# Changes to a nanobody against bacterial glucose 1-dehydrogenase

The target is bacterial glucose 1-dehydrogenase: MKQLENKVAIITGAGSGIGKAAAKLFAQEGARVVISDVNEAHGNSAVEEIKKDGGEAFFIKADSYRPEDNEALVSQTMKQYGVLDIAINNAGIGGALSLTGEYPIDAWQKVIDINLSGVFYGMRYQIPAMLERGGSIVNVSSILGMAGARLSPAYTSAKHGVVGLTRASALEYADKKIRINAIGPGYINTPLVTKSVDEAAIKELVKLHPIGRLGEAEEIAELLLWLASPKASFVTGSYYPIDGGYLAQ

The starting nanobody, numbered sequentially along its chain, is: EVQLVESGGGLVQPGGSLRLSCAASGRDSFVVLTGWFRQAPGKGRELVASIIINVNRIYYPDSVEGRFTISRDNAKRMVYLQMNSLRAEDTAVYYCAAVVLDEGGDLYMYWGQGTQVTVSS

Backbone model:
């Protein structure tokens, strides 16, 4: 039996990487998937791939850090499908590298606006749409939602903030049957990584992961699927590393 | 886009030293790894120094360990390669490189144009 039969899911940043892998897997599992991305070509391509495989998908161009785009994303989803059952908040940026005492103020604000406030804006409109039926929200944080990273105070702070936001909102809406969780991926090996990054550099990044390899986007998608599904019915307010052992050391 | 420009190459005698510099410009990006590669004529490109930024993990292959040192100046957006005790087999075009985490969560690699290092008597 398909795990997400007749569920409606919004996935942000779904034109590539983890978001696209999740969109494809959710559609295979019977969901109707709203693909959101700033990149129209990537978003349309993702929809085409899903439809080619017999799934249902619909593209909405949206910039996650703009509140009005998040409001429109939910309202258009409701217009198209009548419900919202699942939301995966995956869009984000890396930001500038600088020591904290030298970090450019504007660069700090940009990372906070996109990686933290953008997740809040998504949830701000997603949650009201789920009050009647319940739902599942998964926020894609990072291993840096738990650990620190040199030269990355804005990114690290935003990703820690996403974990805090997840916990607070999960407590507020548990009695409405809305589960809210976060995941923390390590470094992921996509086709773009294989094409773009020299094999020697990949080997150095692999050393950070006790499992001895980078993760695959499809592996992350499986955790997102489980958290989105009724099989995770007792899971809310949690952060799940999926990092090949990175954080265990 | 990130742009990388190398400088400091040139002609040096065996046993000599050079310091290569790599200036980064353009969009501030989440660089996860920076490093130096080299390519001798008719040979493949090889990694000669790298640093994984967030854990400050430095790697050198056996062929250059003890002789080459990678370092960074974050304020100036510079990466350096100090090359000591140079040998004829170190003759190559040296490339600066950066691995960046992009907006979609993918890793992408940027390269400089290269700077020639020639070690000859």
């Amino acid at each position: 039996m398909k795990q997400l039969e007749n569920k409606v899911a919004i996935i942000t940043g779904a034109g590539s990487g983890i978001g696209k892998a999740a969109a494809k897997l959710f559609a295979q599992e019977g969901a109707r998937v709203v693909i959101s991305d700033v990149n129209e070509a990537h978003g349309n391509s993702a929809v085409e791939e899903i439809k080619k495989d017999g799934g249902e998908a619909f593209f909405i161009k949206a910039d996650s850090y703009r509140p009005e785009d998040n409001e429109a994303l939910v309202s258009q989803t409701m217009k198209q499908y009548g419900v919202l059952d699942i939301a995966i908040n995956n869009a984000g940026i890396g930001g500038a590298l600088s020591l904290t005492g030298e970090y450019p103020i504007d660069a700090w604000q940009k990372v906070i606006d996109i990686n933290l406030s953008g997740v809040f804006y998504g949830m701000r409109y997603q949650i009201p749409a789920m009050l009647e039926r319940g739902g599942s929200i998964v926020n894609v944080s990072s291993i840096l939602g738990m650990a620190g990273a040199r030269l990355s105070p804005a990114y690290t702070s935003a990703k820690h903030g996403v974990v805090g936001l997840t916990r607070a909102s999960a407590l507020e809406y548990a009695d409405k049957k809305i589960r809210i969780n976060a995941i923390g991926p390590g470094y992921i090996n996509t086709p773009l990584v294989t094409k773009s990054v020299d094999e020697a550099a990949i080997k150095e990044l692999v050393k950070l992961h006790p499992i001895g390899r980078l993760g695959e986007a499809e592996e992350i998608a499986e955790l997102l699927l489980w958290l989105a599904s009724p099989k995770a019915s007792f899971v809310t307010g949690s952060y799940y590393p999926i990092d090949g052992g990175y954080l265990a050391q | 886009e990130v742009q990388l420009v190398e400088s400091g190459g040139g002609l040096v005698q065996p046993g000599g030293s050079l310091r290569l510099s790599c200036a980064a410009s353009g969009r501030d990006s989440f660089v996860v790894l920076t490093g130096w590669f080299r390519q001798a004529p008719g040979k493949g490109r090889e990694l000669v120094a790298s640093i994984i930024i967030n854990v400050n993990r430095i790697y050198y292959p056996d062929s250059v360990e003890g002789r080459f040192t990678i370092s960074r100046d974050n304020a100036k957006r510079m990466v350096y390669l100090q090359m000591n005790s140079l040998r004829a087999e170190d003759t190559a075009v040296y490339y600066c490189a950066a691995v960046v985490l992009d907006e979609g969560g993918d890793l992408y690699m940027y390269w400089g144009q290269g700077t020639q290092v020639t070690v000859s008597s």

Every structure and binding outcome here comes from computation, and none is measured.

## Trial 1: glutamine in place of both Val55 and Met109

With these changes in CDR2 and CDR3, the nanobody is expected to be a weaker binder, so the parent sequence stands. Gln55 adds a hydrogen bond to target Tyr246. Gln109 bonds to the backbone of target Asp198 but loses methionine's contact with Ala201. Binder Ile53 and Asp106 also lose hydrophobic contacts, which may outweigh the new bonds.

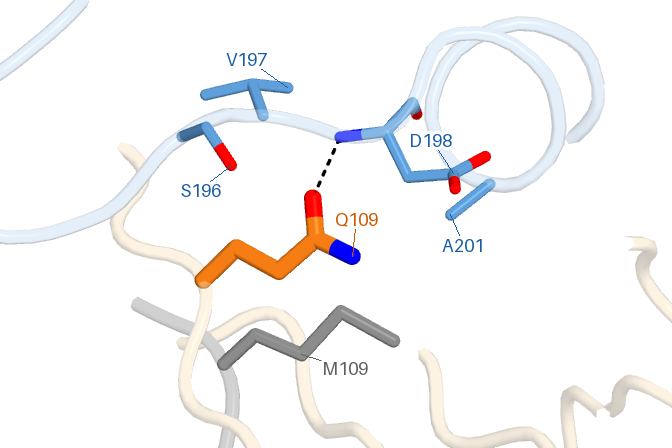
Glutamine (orange) in place of Met109 (gray), with target Val197, Asp198 and Ala201 (blue). Each close-up shows one of several predicted models, with close polar atoms joined by dashes; the description keeps to bonds found in a majority of the models.

## Trial 2: valine in place of Leu101, aspartate in place of Tyr108

This CDR3 pair underperforms in silico and is dropped. Leu101 grazes target Tyr155, whereas valine grazes Tyr187. Tyr108 rests against target Ser196, but aspartate only brushes Val193. Both replacements are smaller, so the loop probably fills the site less well.

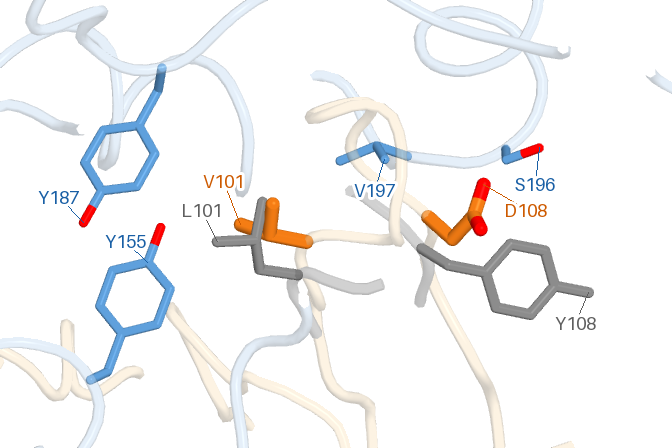
Valine in place of Leu101 and aspartate in place of Tyr108, with target Tyr155, Tyr187 and Ser196.

## Trial 3: histidine in place of Val31, phenylalanine in place of Val32

Predicted binding is much weaker, and neither CDR1 change is kept. In the parent sequence, Val31 lightly touches target Leu97 and Val32 fits against Tyr187 and Leu205. The variant cannot be placed reliably, so crowding by the new rings is only a guess.

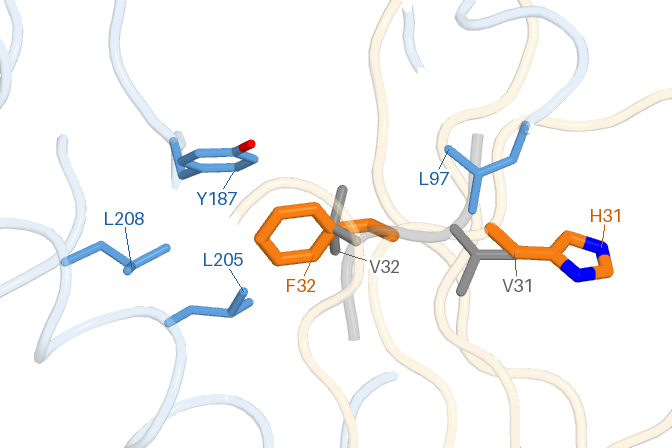
Histidine in place of Val31 and phenylalanine in place of Val32, with target Leu97, Tyr187 and Leu205.

## Trial 4: serine in place of Glu103, glutamine in place of Met109

These CDR3 changes bring a predicted gain and enter the parent sequence. Glu103 hardly reaches target Gly92 and Ile93, whereas serine lies against Gly92 and hydrogen-bonds to the Asn90 backbone. Gln109 bonds to the target's Val197 backbone, and binder Leu101 settles against Tyr155 and Tyr187. Since Gln109 also appears in the weaker variant of trial 1, serine is the likelier contributor, though it is not tested alone.

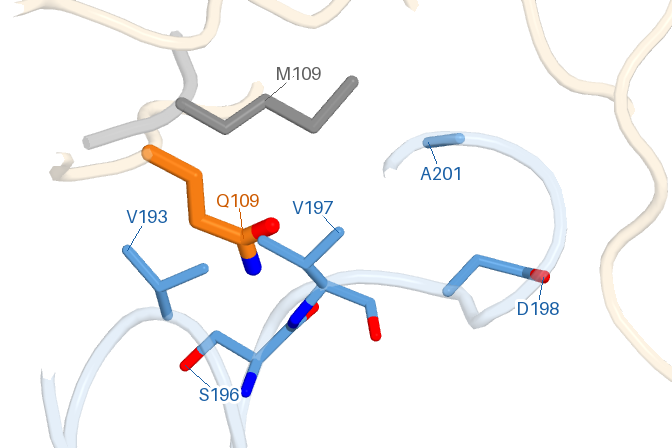
Glutamine in place of Met109, with target Val197, Asp198 and Ala201.

## Trial 5: tryptophan in place of Phe30, glycine in place of Ser50

The result is a large predicted loss, and the pair is discarded. Phe30 in CDR1 nestles among target Gly94, Leu97, Leu144, Ser152 and Tyr155, while Ser50 in CDR2 just skims Glu204. No dependable pose emerges for the variant. Tryptophan may be too big for the pocket, or glycine may loosen CDR2.

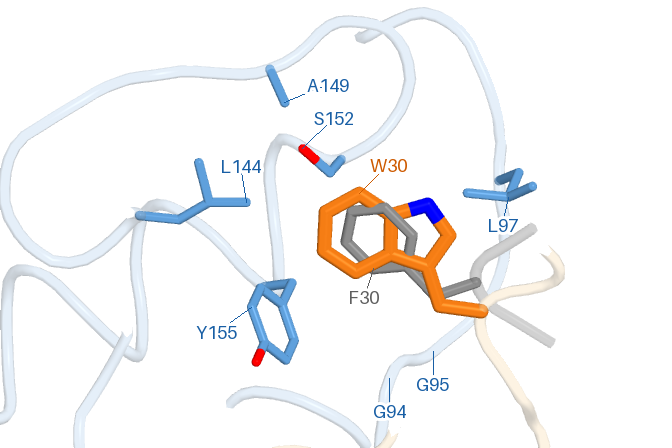
Tryptophan in place of Phe30, with target Leu97, Leu144, Ser152 and Tyr155.

## Trial 6: proline in place of Asn54, glutamate in place of Leu101

This variant is expected to be a far weaker binder and is set aside. In CDR2, proline gives up asparagine's hydrogen bonds to target Tyr187 and Tyr246, making a backbone bond with Arg150 instead. Glu101 hydrogen-bonds to target Tyr155, but holding a charge between that ring and Tyr187 probably costs more than the bond repays.

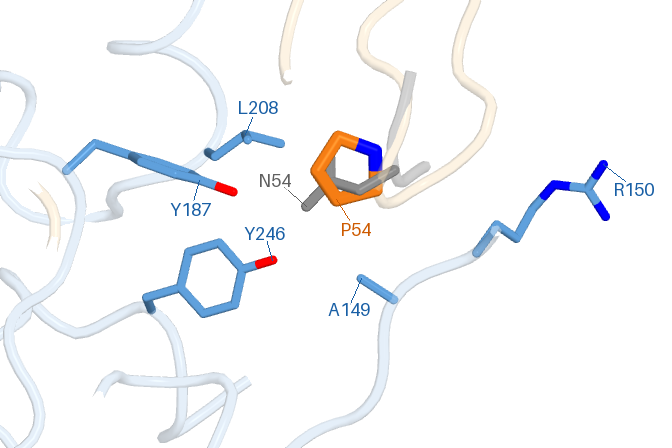
Proline in place of Asn54, with target Arg150, Tyr187 and Tyr246.

## Trial 7: aspartate in place of Gly104, leucine in place of Tyr108

Predicted binding is weaker, leaving the parent sequence unchanged. Gly104 in CDR3 is loosely surrounded by target residues including Val140, Tyr155 and Lys159. Aspartate bonds to target Ser16 but approaches the similarly charged Asp37. The pose moves, and binder Leu101 and Ser103 lose their tyrosine contacts and Asn90 backbone bond, respectively. Leu108 retains the contact with target Leu192, making aspartate the more likely cause.

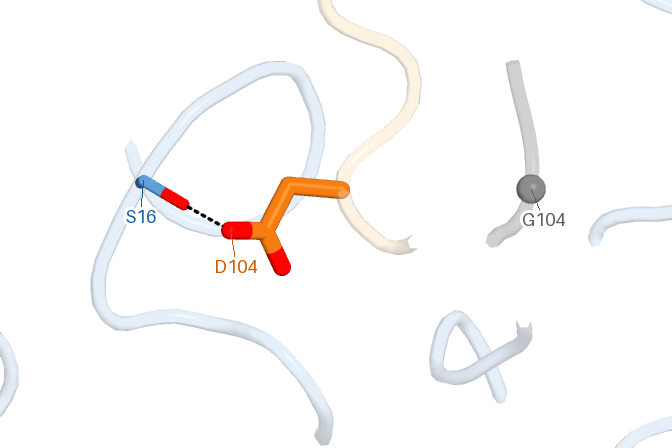
Aspartate in place of Gly104, with target Ser16 and the old binder laid onto the new pose.

## Trial 8: arginine in place of Val31, methionine in place of Gly105

The pair underperforms badly in silico and is not retained. Arg31, like valine, merely grazes target Leu97. Met105 in CDR3 keeps glycine's backbone bond with target Ile188 and adds contacts with Ser142, Ile143 and Pro185 through Tyr187. However, binder Phe30 loses Leu144 and Tyr155, suggesting that filling this space unseats CDR1.

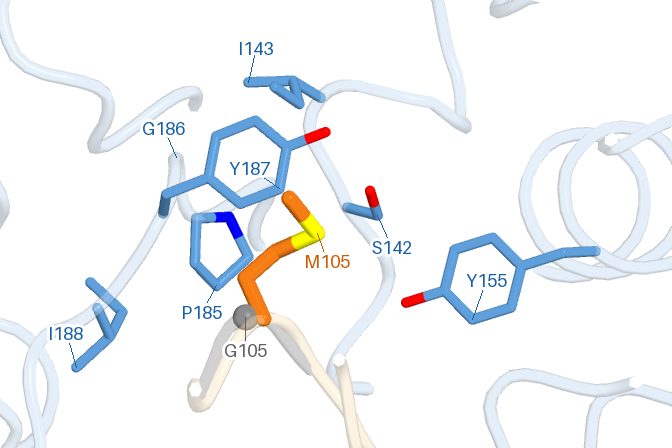
Methionine in place of Gly105, with target Ser142, Ile143, Tyr187 and Ile188.

## Trial 9: glutamate in place of Leu101, arginine in place of Ser103

A large predicted loss follows, so both CDR3 changes are dropped. Glu101 again bonds to target Tyr155. Arginine trades serine's Asn90 backbone bond for a hydrogen bond to target Ser16 and a salt bridge with Asp37. These favorable-looking contacts do not explain the loss, but Glu101, shared with trial 6, again suggests a cost of burying charge.

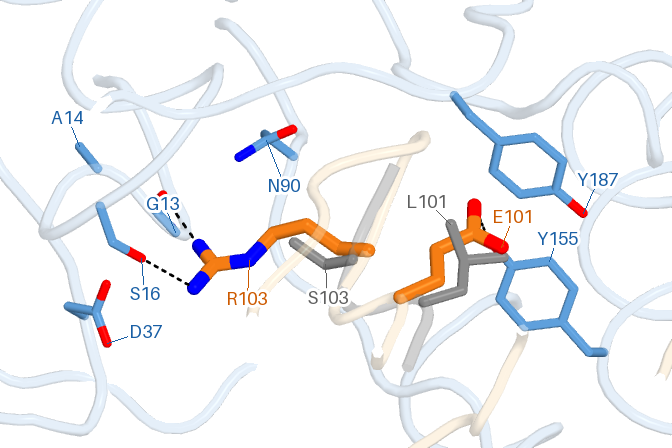
Glutamate in place of Leu101 and arginine in place of Ser103, with target Ser16, Asp37, Asn90 and Tyr155.

## Trial 10: methionine in place of Val99, glutamate in place of Asp102

Predicted binding is stronger, and both CDR3 changes carry forward. Methionine keeps valine's contact with target Leu205 and extends to Ile202, as suits a long, flexible side chain on a hydrophobic helix face. Asp102 only brushes target Gly92 and Tyr155, and glutamate makes no lasting contact. The contacts point to methionine, although the effects are not separated.

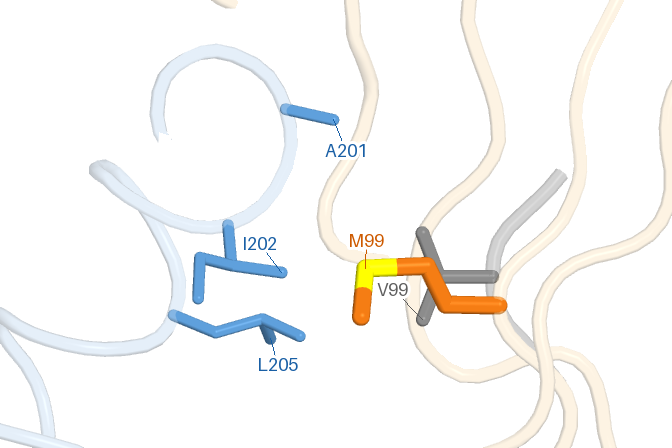
Methionine in place of Val99, with target Ile202 and Leu205.

## Trial 11: glutamate in place of Ser103, methionine in place of Gln109

Restoring these starting residues gives a predicted loss, so Ser103 and Gln109 stay. Methionine regains close contact with target Val197, Asp198 and Ala201, where glutamine now sits only loosely. Glutamate lies against target Ile93 but forfeits serine's hydrogen bonds to Asn90, and the pose shifts. That polar anchor seems to matter more than the recovered packing.

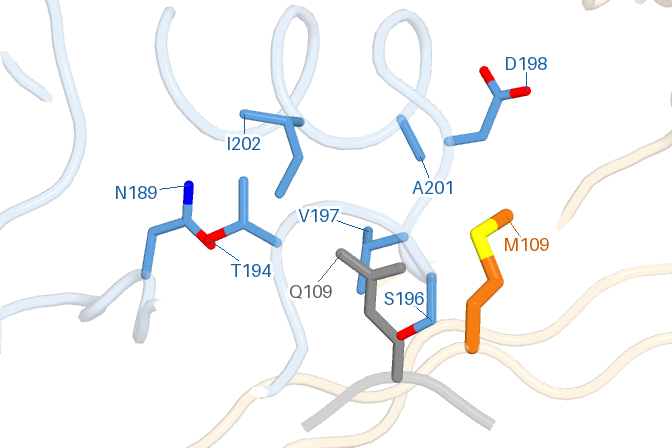
Methionine in place of Gln109, with target Val197, Asp198 and Ala201.

## Trial 12: asparagine in place of both Asp28 and Gly104

The variant is expected to be a weaker binder and is not adopted. In CDR1, Asn28 keeps contact with target Ala96 but loses Gly95. Gly104's backbone bonds to target Ser142 and Tyr155 give way to asparagine's bonds to Asn90 and Lys159, while binder Ser103 loses its Asn90 backbone bond. As in trial 7, a side chain at 104 appears to displace its neighbor.

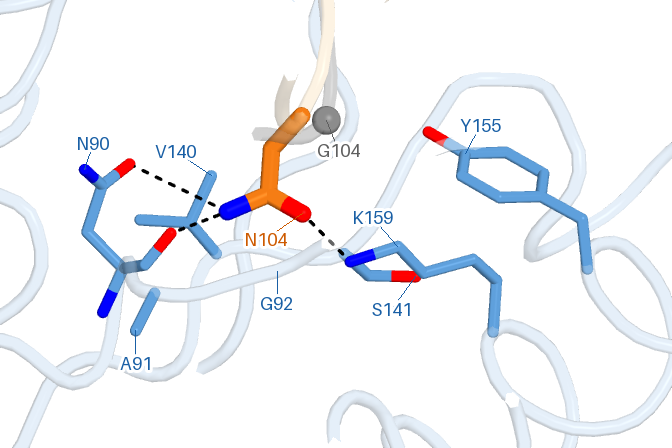
Asparagine in place of Gly104, with target Asn90, Tyr155 and Lys159.

## Trial 13: histidine in place of Phe30, proline in place of Tyr59, asparagine in place of Gln109

These changes, spanning all three CDRs, bring a large predicted loss and are discarded. His30 bonds to target Ser152 but loses Leu144, perhaps being too small and polar for the pocket. Pro59 gives up tyrosine's contact with target Glu204 and may distort the backbone. Asn109 gains contact with target Val193 and Val197. No single change can be blamed.

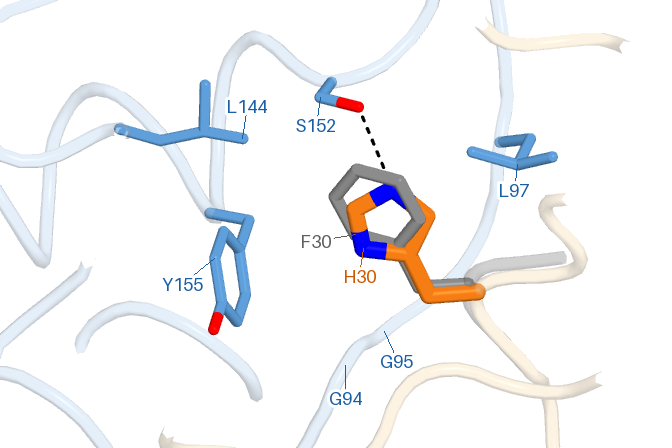
Histidine in place of Phe30, with target Leu144, Ser152 and Tyr155.

## Trial 14: valine in place of Ile52, alanine in place of Asn54, glutamine in place of Val55

This CDR2 set outperforms the parent sequence in silico and replaces it. Val52 preserves isoleucine's contacts with target Glu204 and Leu205, while Ala54 sits more lightly than asparagine against Ala149. Gln55 reaches target Leu208, where valine has no stable contact, and binder Arg57 gains Leu208 and a salt bridge with Glu204. The loop apparently sits better on this helix, though Gln55 is not enough to give a gain in trial 1.

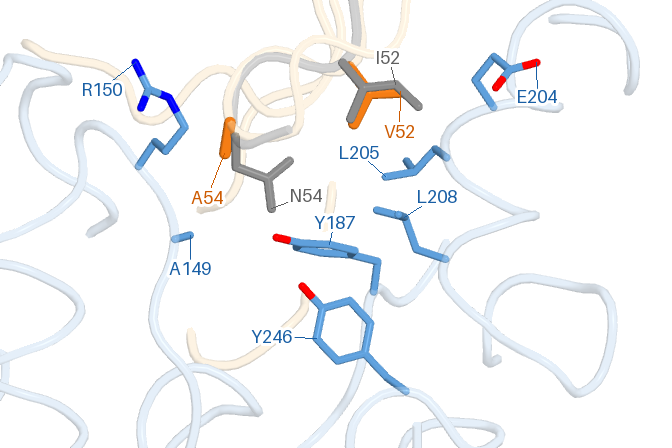
Valine in place of Ile52 and alanine in place of Asn54, with target Ala149, Glu204, Leu205 and Leu208.

## Trial 15: tryptophan in place of Ser103, tyrosine in place of Leu107

Predicted binding is far weaker, and the parent sequence remains. In CDR3, Ser103 bonds to target Asn90 and Tyr155, while Leu107 lies against Tyr187 and Ile188 and bonds through its backbone to Ile188 and Thr190. The variant has no trustworthy pose, but large rings plausibly overfill this closely fitted region.

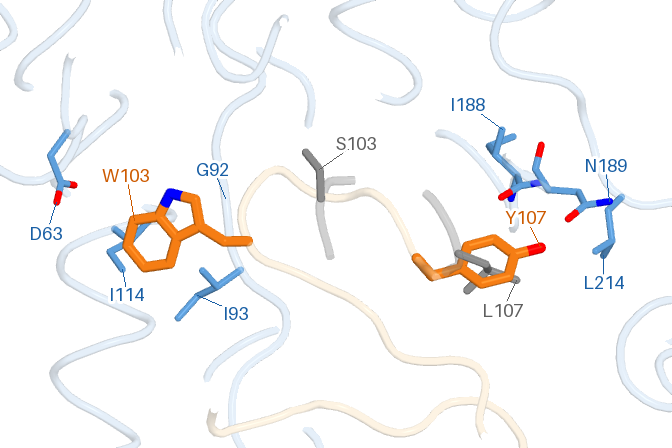
Tryptophan in place of Ser103 and tyrosine in place of Leu107, laid onto the earlier pose, with target Gly92, Ile93 and Ile188.

## Trial 16: isoleucine in place of Leu101, asparagine in place of Tyr108

The pair underperforms in silico and is left out. Isoleucine keeps target Tyr187 but loses Tyr155, possibly because it branches closer to the backbone than leucine. Asn108 loses tyrosine's hydrogen bond to target Ser16 and only grazes Thr190. As in trial 2, either change could be responsible.

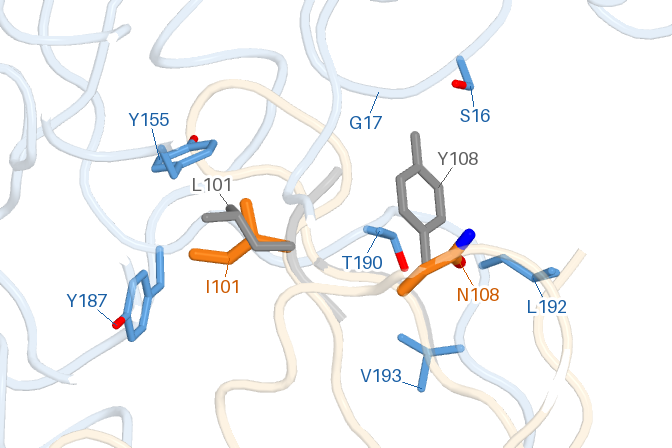
Isoleucine in place of Leu101 and asparagine in place of Tyr108, with target Ser16, Tyr155, Tyr187 and Thr190.

## The resulting design

The best design, from trial 14, carries Val52, Ala54, Gln55, Met99, Glu102, Ser103 and Gln109. Its interface is modelled with confidence, and it is expected to be a much stronger binder than the start.

Its sequence is: EVQLVESGGGLVQPGGSLRLSCAASGRDSFVVLTGWFRQAPGKGRELVASIVIAQNRIYYPDSVEGRFTISRDNAKRMVYLQMNSLRAEDTAVYYCAAMVLESGGDLYQYWGQGTQVTVSS

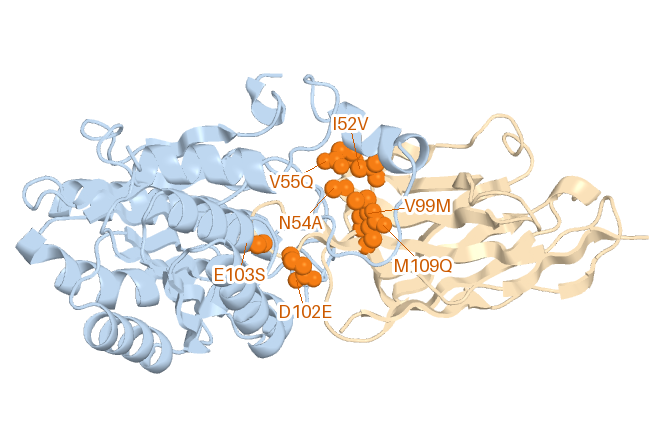
The final complex, with the target pale blue, the binder pale orange and side chains differing from the start as orange spheres.

## What the predictions favor

These preferences are inferred from combined changes. In CDR1, the predictions favor phenylalanine at 30, in the pocket formed by target Leu97, Leu144 and Tyr155, and compact valine at 32. In CDR3, they favor leucine at 101 against target Tyr155 and Tyr187, small polar serine at 103 for Asn90, and glycine at 104 and 105. Binder Leu107 and Tyr108 hold the region around target Ile188, Thr190 and Ser16.

Along the target helix bearing Ile202, Glu204 and Leu208, the favored partners are hydrophobic Met99 and Val52, long Gln55 and positively charged Arg57.

The predictions argue against charge at binder position 101, bulk at 103 through 105, and larger rings or histidine at 30. Prolines in CDR2 appear only in much weaker predicted binders. A new hydrogen bond or salt bridge tends not to pay when it disturbs an existing anchor.